Q: The target is a DUF3168 domain-containing protein from Alistipes, or possibly one domain of it.

Target sequence: MNRTHLEGAAEKLTTQRDYTFYTGPEDDMGHTVRNYPAAWLAPPELHAVEGRTHGRATYDMTLHLLRPGARISPAERRTALAEMEAQMIEIFAELSLDERILAVEGLSVRPRSFSLTPHGEISQTATARIVTWF

Starting antibody Fv: VH: EVQLQQSGPELEKPGASVKISCKASGYTYTYYYRNWVKQSNGKSLEWIGNILIGSGITSYNQKFKGRATLTVDKSSSTAYMQLKSLTSEDSAVYYCARFNLSYGSLDYWGQGTTLTVSS VL: DIQMTQSPASLSASVGETVTITCRASKNTYPRVAWYQQKQGKSPQLLVYNKGQLFEGVPSRFSGSGSGTQFSLKINSLQPEDFGSYYCQHRKSRAITFGGGTKLEIK

Predicted starting complex, target first:
């Protein structure tokens, strides 16, 4: 339930910003992603469960934003990465307001030095712990 | 170190408009929502609305919709609240506050801006 | 929308006493309740978030609890610096609702 809810929220928040949403094992990105800009959500991983009757489940969440990287100047790359960073932070800020989410902890957003697929994308990757309640 | 610095006290007449500023320093990603709160008679707290800094998307308490306008200048990390068609009921202290994702709550507040509306 | 009814509106207590402030939601809610302290002439400060978690630097004599429609802030062994006003707050999505406040005064 909470895992599926996180996936749906990620899809909504990324598609609202004109990303095509994908999910699945990261090894599948290169032969799965066809439309850019793209958002890829790795399967959320249960990190911790606390409490018995009304408890908390914490998930490790990894989200990638991908844009085409071919024929882009260093200045254009810096601008694109800054825009994607801002979008990623807004996505997680809105996620933190979700009814099933108590907190977003340890949000880290960083670019990758190399493309995540053979297609040479520019990327921003977010990792966070998502504290949910049940 | 996080600080929210608000503009100084305002004295206005009924029917006028006021614009209050809220500048952030020690900027972090947790500043992406700026909230505004009214405190009347030194006691009652009312949420006015918030603004998402990056996109400018706003949400308002229905009570203030149409009279309050929230804006942001991203380059200076400054949020603004404009309140128009002032009445004596608008005399209050106005706070800005940041929403923190890790707490799901308003963790730091500006010092407040006193608005007095009188004839 | 959810209304928050806070009680009592005022409270007199002595240093060393234990007090409890309550907040009742008009509907059964998620545990997204926060508590703020406001000292005379100052801005509100976050004490408790997500019902029972203490904000950084808040002494352990403060505790939050509750479920369903009833939420409480307990202050054990009152200190001189604890006198002031207290507010509960609920958040539903982007919308925020505050309780009416409790003024805690020295007896």
């Amino acid at each position: 339930m909470n895992r599926t809810h996180l996936e749906g929220a990620a899809e909504k928040l990324t598609t609202q910003r004109d990303y095509t949403f994908y999910t699945g094992p990261e090894d599948d990105m290169g032969h799965t992603v066809r439309n850019y800009p793209a958002a890829w959500l790795a399967p959320p991983e249960l990190h911790a469960v606390e409490g018995r009757t009304h408890g908390r489940a914490t998930y490790d969440m990894t989200l990638h934003l991908l844009r085409p990287g071919a024929r882009i100047s260093p200045a254009e790359r810096r601008t694109a990465l800054a825009e994607m960073e801002a979008q990623m932070i807004e996505i997680f800020a809105e996620l933190s307001l979700d009814e099933r989410i108590l907190a977003v902890e340890g949000l880290s957003v960083r670019p990758r030095s190399f493309s995540l697929t053979p297609h040479g994308e520019i990327s921003q990757t977010a990792t966070a712990r998502i504290v949910t309640w049940f | 170190e996080v600080q929210l610095q608000q503009s100084g006290p305002e004295l206005e007449k009924p029917g006028a408009s006021v614009k209050i500023s809220c500048k952030a320093s020690g900027y972090t990603y947790t500043y992406y929502y700026r909230n505004w709160v009214k405190q009347s008679n030194g006691k009652s707290l009312e949420w006015i609305g918030n603004i998402l800094i990056g996109s400018g998307i706003t949400s308002y308490n229905q009570k203030f919709k149409g009279r309050a306008t929230l804006t942001v200048d991203k380059s200076s990390s400054t949020a603004y609240m404009q309140l128009k068609s002032l009445t004596s009921e608008d005399s209050a202290v106005y706070y800005c506050a940041r929403f923190n994702l890790s707490y799901g709550s308003l963790d730091y507040w500006g010092q407040g801006t006193t608005l007095t509306v009188s004839s | 929308d959810i209304q928050m009814t806070q009680s009592p509106a005022s409270l007199s207590a002595s240093v060393g006493e234990t007090v409890t402030i309550t907040c009742r939601a008009s509907k059964n809610t998620y545990p997204r309740v926060a508590w703020y302290q406001q000292k005379q002439g100052k801005s509100p400060q976050l004490l408790v978030y997500n019902k029972g978690q203490l904000f950084e630097g808040v002494p352990s004599r403060f505790s939050g609890s509750g479920s369903g429609t009833q939420f409480s802030l307990k202050i054990n062994s009152l200190q001189p610096e604890d006198f002031g006003s207290y507010y509960c707050q609920h958040r539903k999505s982007r919308a925020i609702t505050f309780g009416g406040g409790t003024k805690l005064e020295i007896k």

A: All structures and outcomes here are computed predictions, untested by experiment.

Q: Does L:R91->F bring about stronger predicted binding? H: and L: mark the antibody's heavy and light chains, each numbered sequentially; unprefixed residues are the target's.

A: No, predicted binding weakens sharply. In CDR-L3, the arginine lies against L97, and with phenylalanine no reliable binding mode emerges. A rigid ring may fit poorly where a flexible, polar-tipped chain sits.

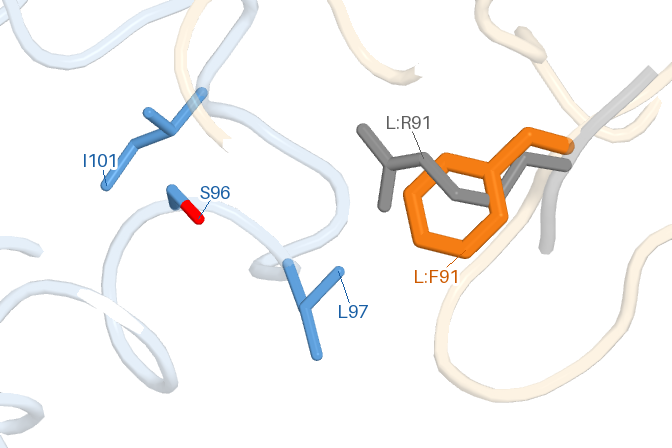
L:R91->F laid onto the earlier design's pose near S96, L97 and I101, with the old side chain gray, the new one orange and target residues blue. Here and below, any dashes link polar atoms that lie close in one sampled model; some don't hold up in repeat predictions, and the text doesn't count them.

Q: Does the L:P31->S variant hold on to the target more tightly?

A: Seemingly not; its modelled grip loosens. This CDR-L1 proline rests on L102 and W133, both in strands, while the serine variant cannot be placed with confidence. A small polar residue probably covers that greasy patch poorly.

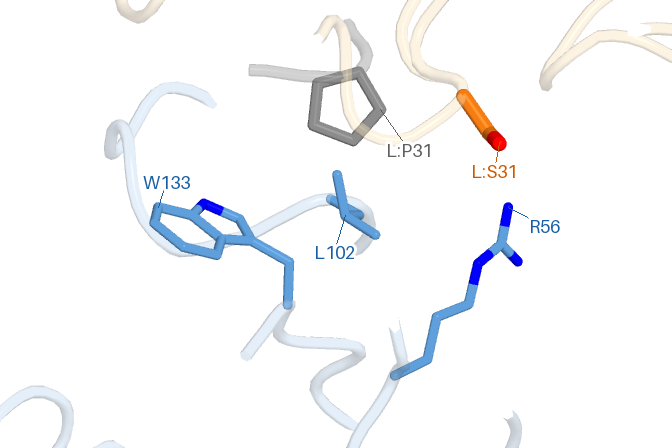
L:P31->S with R56, L102 and W133.

Q: What is your verdict on H:S55->N: a help, a hindrance, or neither?

A: Neither, really, in the predictions. The serine, in CDR-H2, hydrogen-bonds to E90 through its own backbone. Asparagine rests against E90 instead, and H:L52 loses contact with E94, to little net effect.

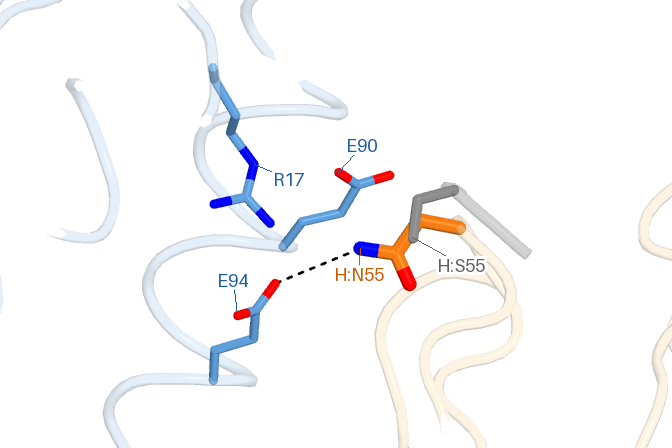
H:S55->N with R17, E90 and E94.

Q: Does H:L52->K strengthen binding?

A: No, computed binding falls steeply. The CDR-H2 leucine leans on E94 in the target's helix, and the lysine variant finds no convincing pose. Lysine might seem a natural partner for glutamate, but this spot may need nonpolar bulk more than charge.

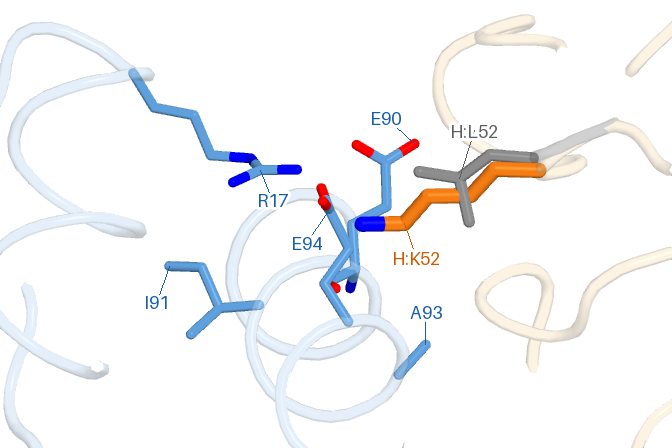
H:L52->K laid onto the earlier design's pose near E90, A93 and E94.

Q: Does H:L52->T hold on more tightly?

A: Seemingly not; the predicted hold slackens, though less than with lysine. Again the pose is uncertain. Threonine is shorter and more polar, so both results suggest that leucine's hydrophobic fit against E94's carbon chain matters.

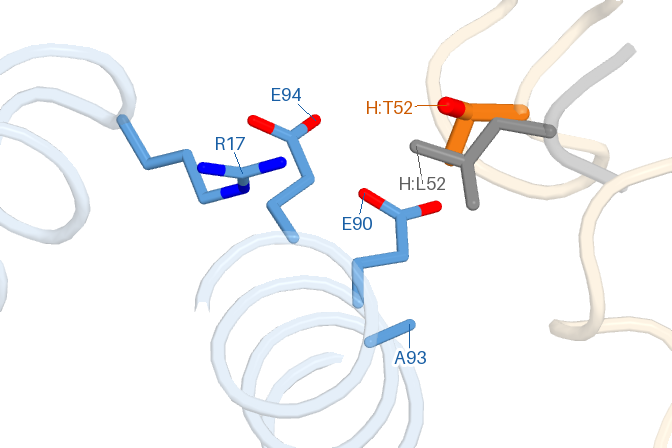
H:L52->T with E90, A93 and E94.

Q: Is L:Y30->I a help, a hindrance, or neither?

A: Neither, by the predictions. The CDR-L1 tyrosine hydrogen-bonds to E99 and lies against both it and W133. Isoleucine gives up E99 but keeps W133 and adds R100 and L102, apparently an even trade.

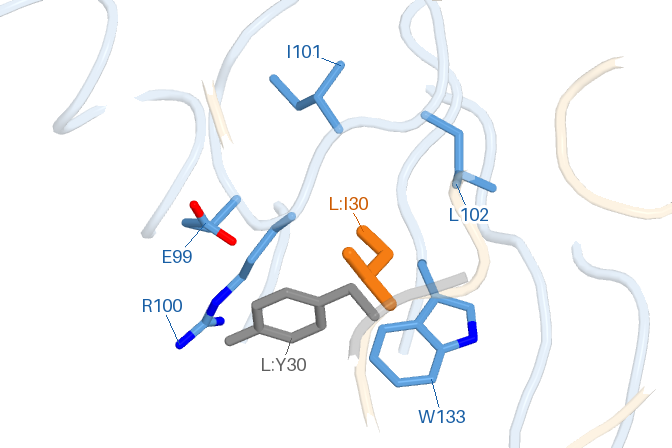
L:Y30->I with E99, R100, L102 and W133.

Q: Does L:Y30->V bind more strongly than the baseline, the best design so far?

A: No; predicted binding roughly matches it. Valine retains only the W133 contact, and H:L52 slips off E94. The bond to E99 thus looks dispensable, and all three residues tried here share hydrophobic contact with W133.

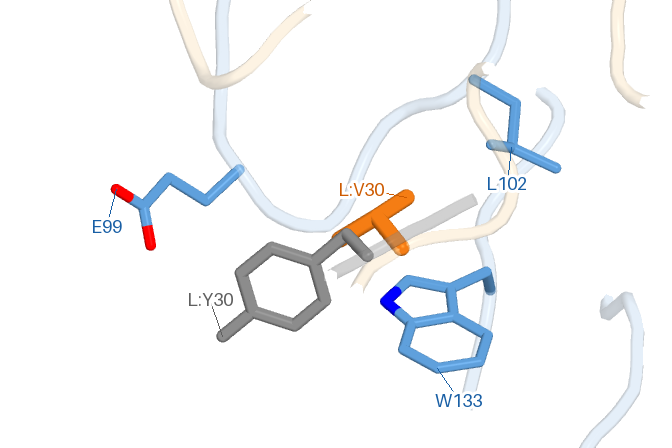
L:Y30->V with E99, L102 and W133.

Q: Does the H:Y32->T candidate grip more tightly?

A: Seemingly yes, in the modelled complex, so it becomes the baseline. The CDR-H1 tyrosine presses on I89, whereas threonine only grazes I89 and A93. Meanwhile L:R94 gains a salt bridge with E94. Removing the ring may let the antibody settle better against the helix.

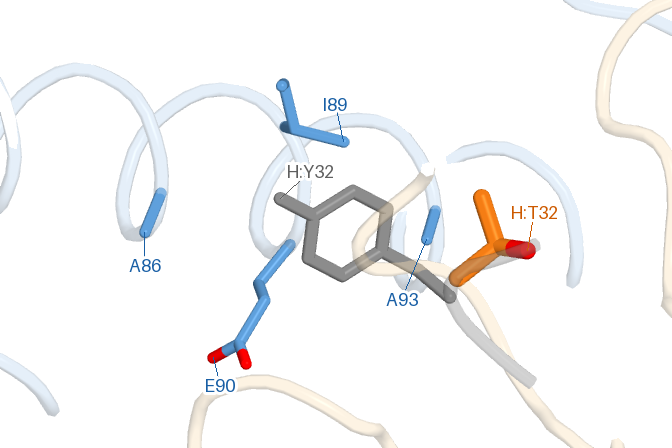
H:Y32->T with I89 and A93.

Q: What is your verdict on L:P31->F?

A: No real predicted change, so proline stays. In this baseline it just brushes L102. Phenylalanine reaches G55, L102 and W133, while L:N50 and L:Q53 gain hydrogen bonds to R56. The position seems to accept nonpolar residues of different sizes, though the contacts don't explain why these additions bring no gain.

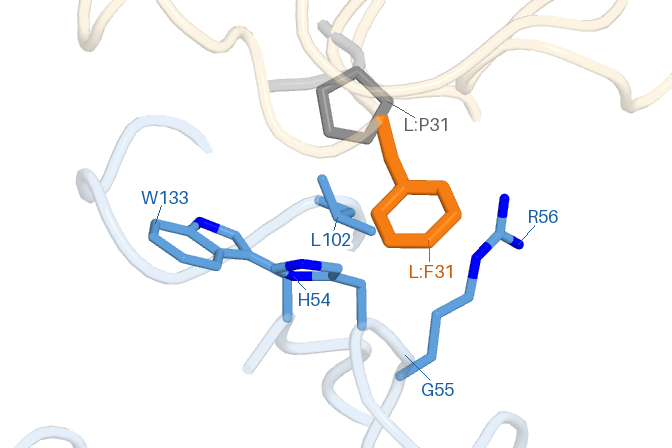
L:P31->F with G55, R56, L102 and W133.

Q: Does H:S102->Y bring about stronger binding?

A: No, binding is predicted to weaken. This CDR-H3 serine makes hydrogen bonds to the backbone of V104, using both its own backbone and its hydroxyl. Tyrosine loses these and scarcely reaches V104, and H:L101 comes away from F92. The ring is probably too large to sit so close to the strand.

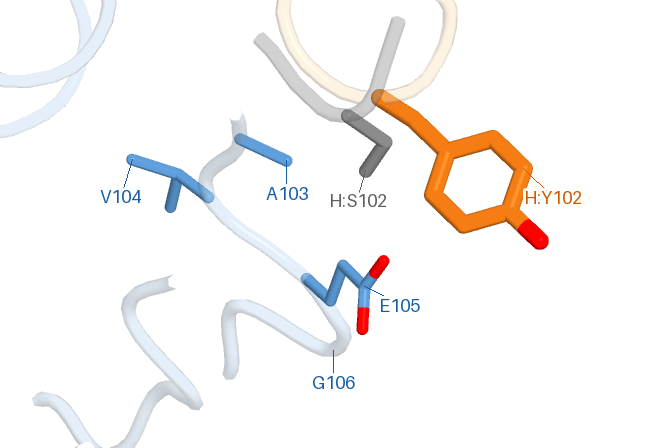
H:S102->Y with A103, V104 and E105.

Q: Does L:R32->W hold the target more firmly?

A: Seemingly not; its computed grip loosens. The CDR-L1 arginine hydrogen-bonds to the backbone of D98 and E99 and rests on E99. Tryptophan instead lies on L102 and bonds to its backbone, while H:S55 loses its bond to E90. Arginine's reach and multiple donors likely suit this acidic loop better.

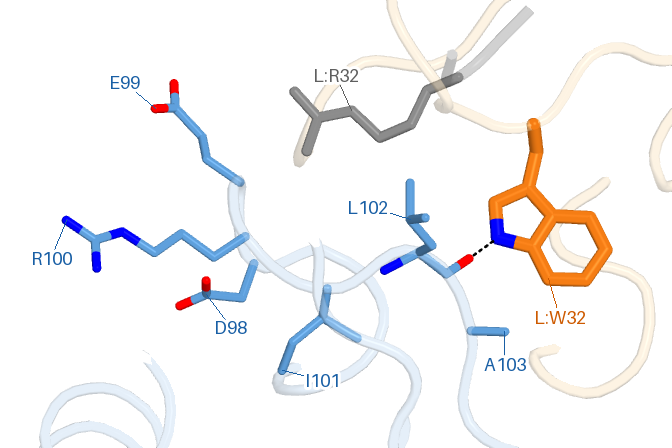
L:R32->W with D98, E99 and L102.

Q: Does H:F99->N help, hinder, or neither?

A: It is a large predicted help and joins H:Y32->T in the baseline. Both residues meet L97 from CDR-H3, but with asparagine present, L:R91 gains a hydrogen bond to L97's backbone. H:Y33 loses contact with A93, and H:L101 with F92 and V104. The smaller residue may make room for the new bond, though the contacts hardly account for so large a gain.

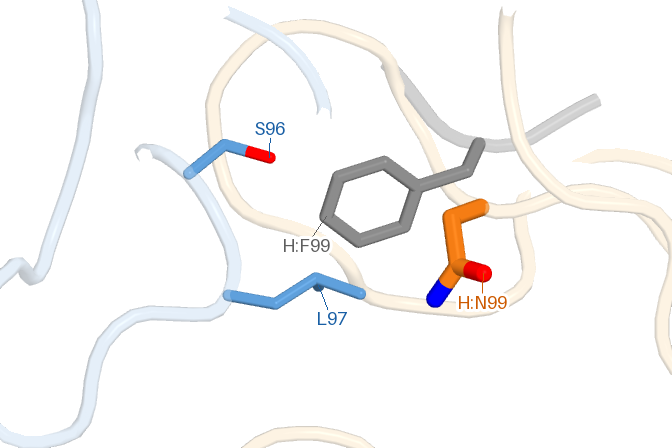
H:F99->N with S96 and L97.

Q: Does H:G104->E strengthen binding?

A: No, modelled binding drops sharply. The CDR-H3 glycine makes only glancing contact with L97, and glutamate leaves no dependable pose. Crowding, negative charge near an acidic surface, or lost loop flexibility could each be responsible.

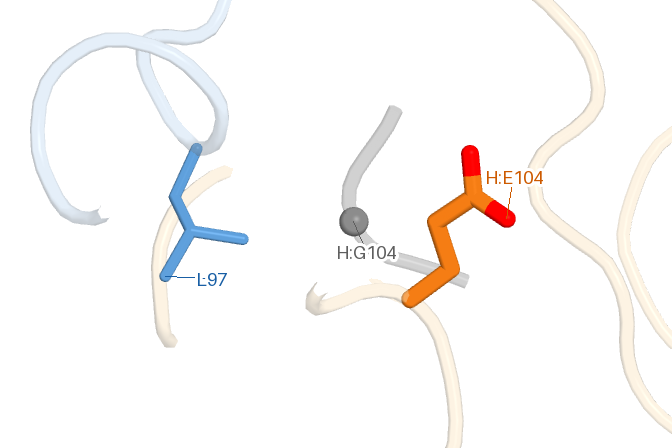
H:G104->E with L97.

Q: Does the H:G54->D variant hold on more tightly?

A: Seemingly not; its predicted grip is far looser. In CDR-H2, the glycine's backbone hydrogen-bonds to E90. Aspartate puts a negative charge beside that glutamate, and the two probably repel.

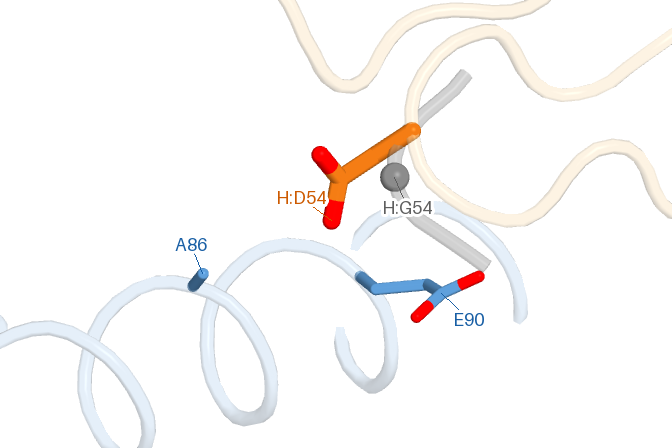
H:G54->D with A86 and E90.

Q: And your verdict on H:Y33->R?

A: A predicted help, and the swap is kept. The CDR-H1 tyrosine hydrogen-bonds to E94 and touches both it and L97. Arginine gives up L97 but stays against E94 and forms a salt bridge with it, and L:R94 regains its own bridge to E94. Pairing opposite charges here plausibly outweighs the lost packing.

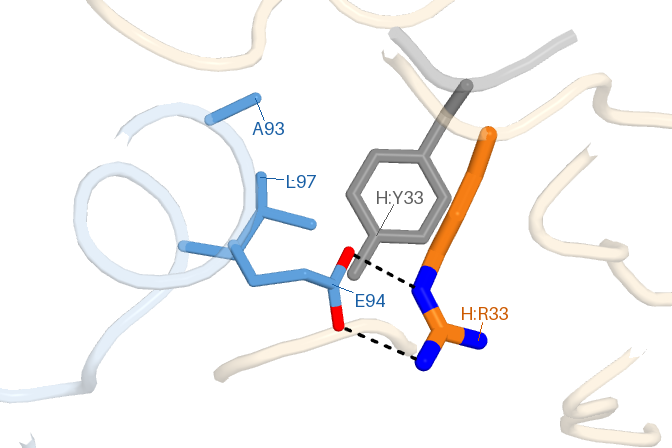
H:Y33->R with A93, E94 and L97.

Q: Which design is best overall?

A: The one carrying H:Y32->T/H:Y33->R/H:F99->N. It is predicted to bind far better than the start, with a confidently modelled interface.

Its sequence: VH: EVQLQQSGPELEKPGASVKISCKASGYTYTYTRRNWVKQSNGKSLEWIGNILIGSGITSYNQKFKGRATLTVDKSSSTAYMQLKSLTSEDSAVYYCARNNLSYGSLDYWGQGTTLTVSS VL: DIQMTQSPASLSASVGETVTITCRASKNTYPRVAWYQQKQGKSPQLLVYNKGQLFEGVPSRFSGSGSGTQFSLKINSLQPEDFGSYYCQHRKSRAITFGGGTKLEIK

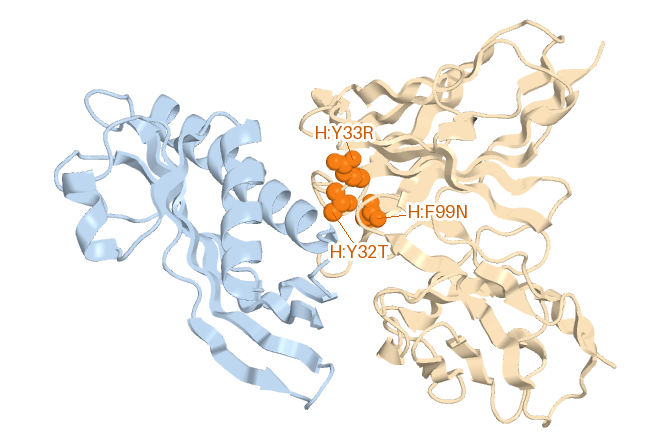
The whole final complex, with the target pale blue, the antibody pale orange and side chains that differ from the start as orange spheres.

Q: What does this target want from a binder?

A: Along the helix, the predictions favor positive charge at E94, from H:R33 and L:R94, beside nonpolar packing from H:L52. H:G54 offers its backbone to E90, while H:Y31 and H:L101 cover A86, I89 and A93. Smaller polar residues are preferred to the original aromatics at H:32 and H:99.

Around the loop and strands, they favor bonds to the target's backbone: L:R91 to L97, L:R32 to E99, L:N50 to L102 and H:S102 to V104. The L102 and W133 patch suits hydrophobic residues at L:30 and L:31, with latitude in size.

They disfavor acidic residues at H:54 and H:104, lysine or threonine at H:52, serine at L:31, and aromatic rings in place of L:R32, L:R91 or H:S102.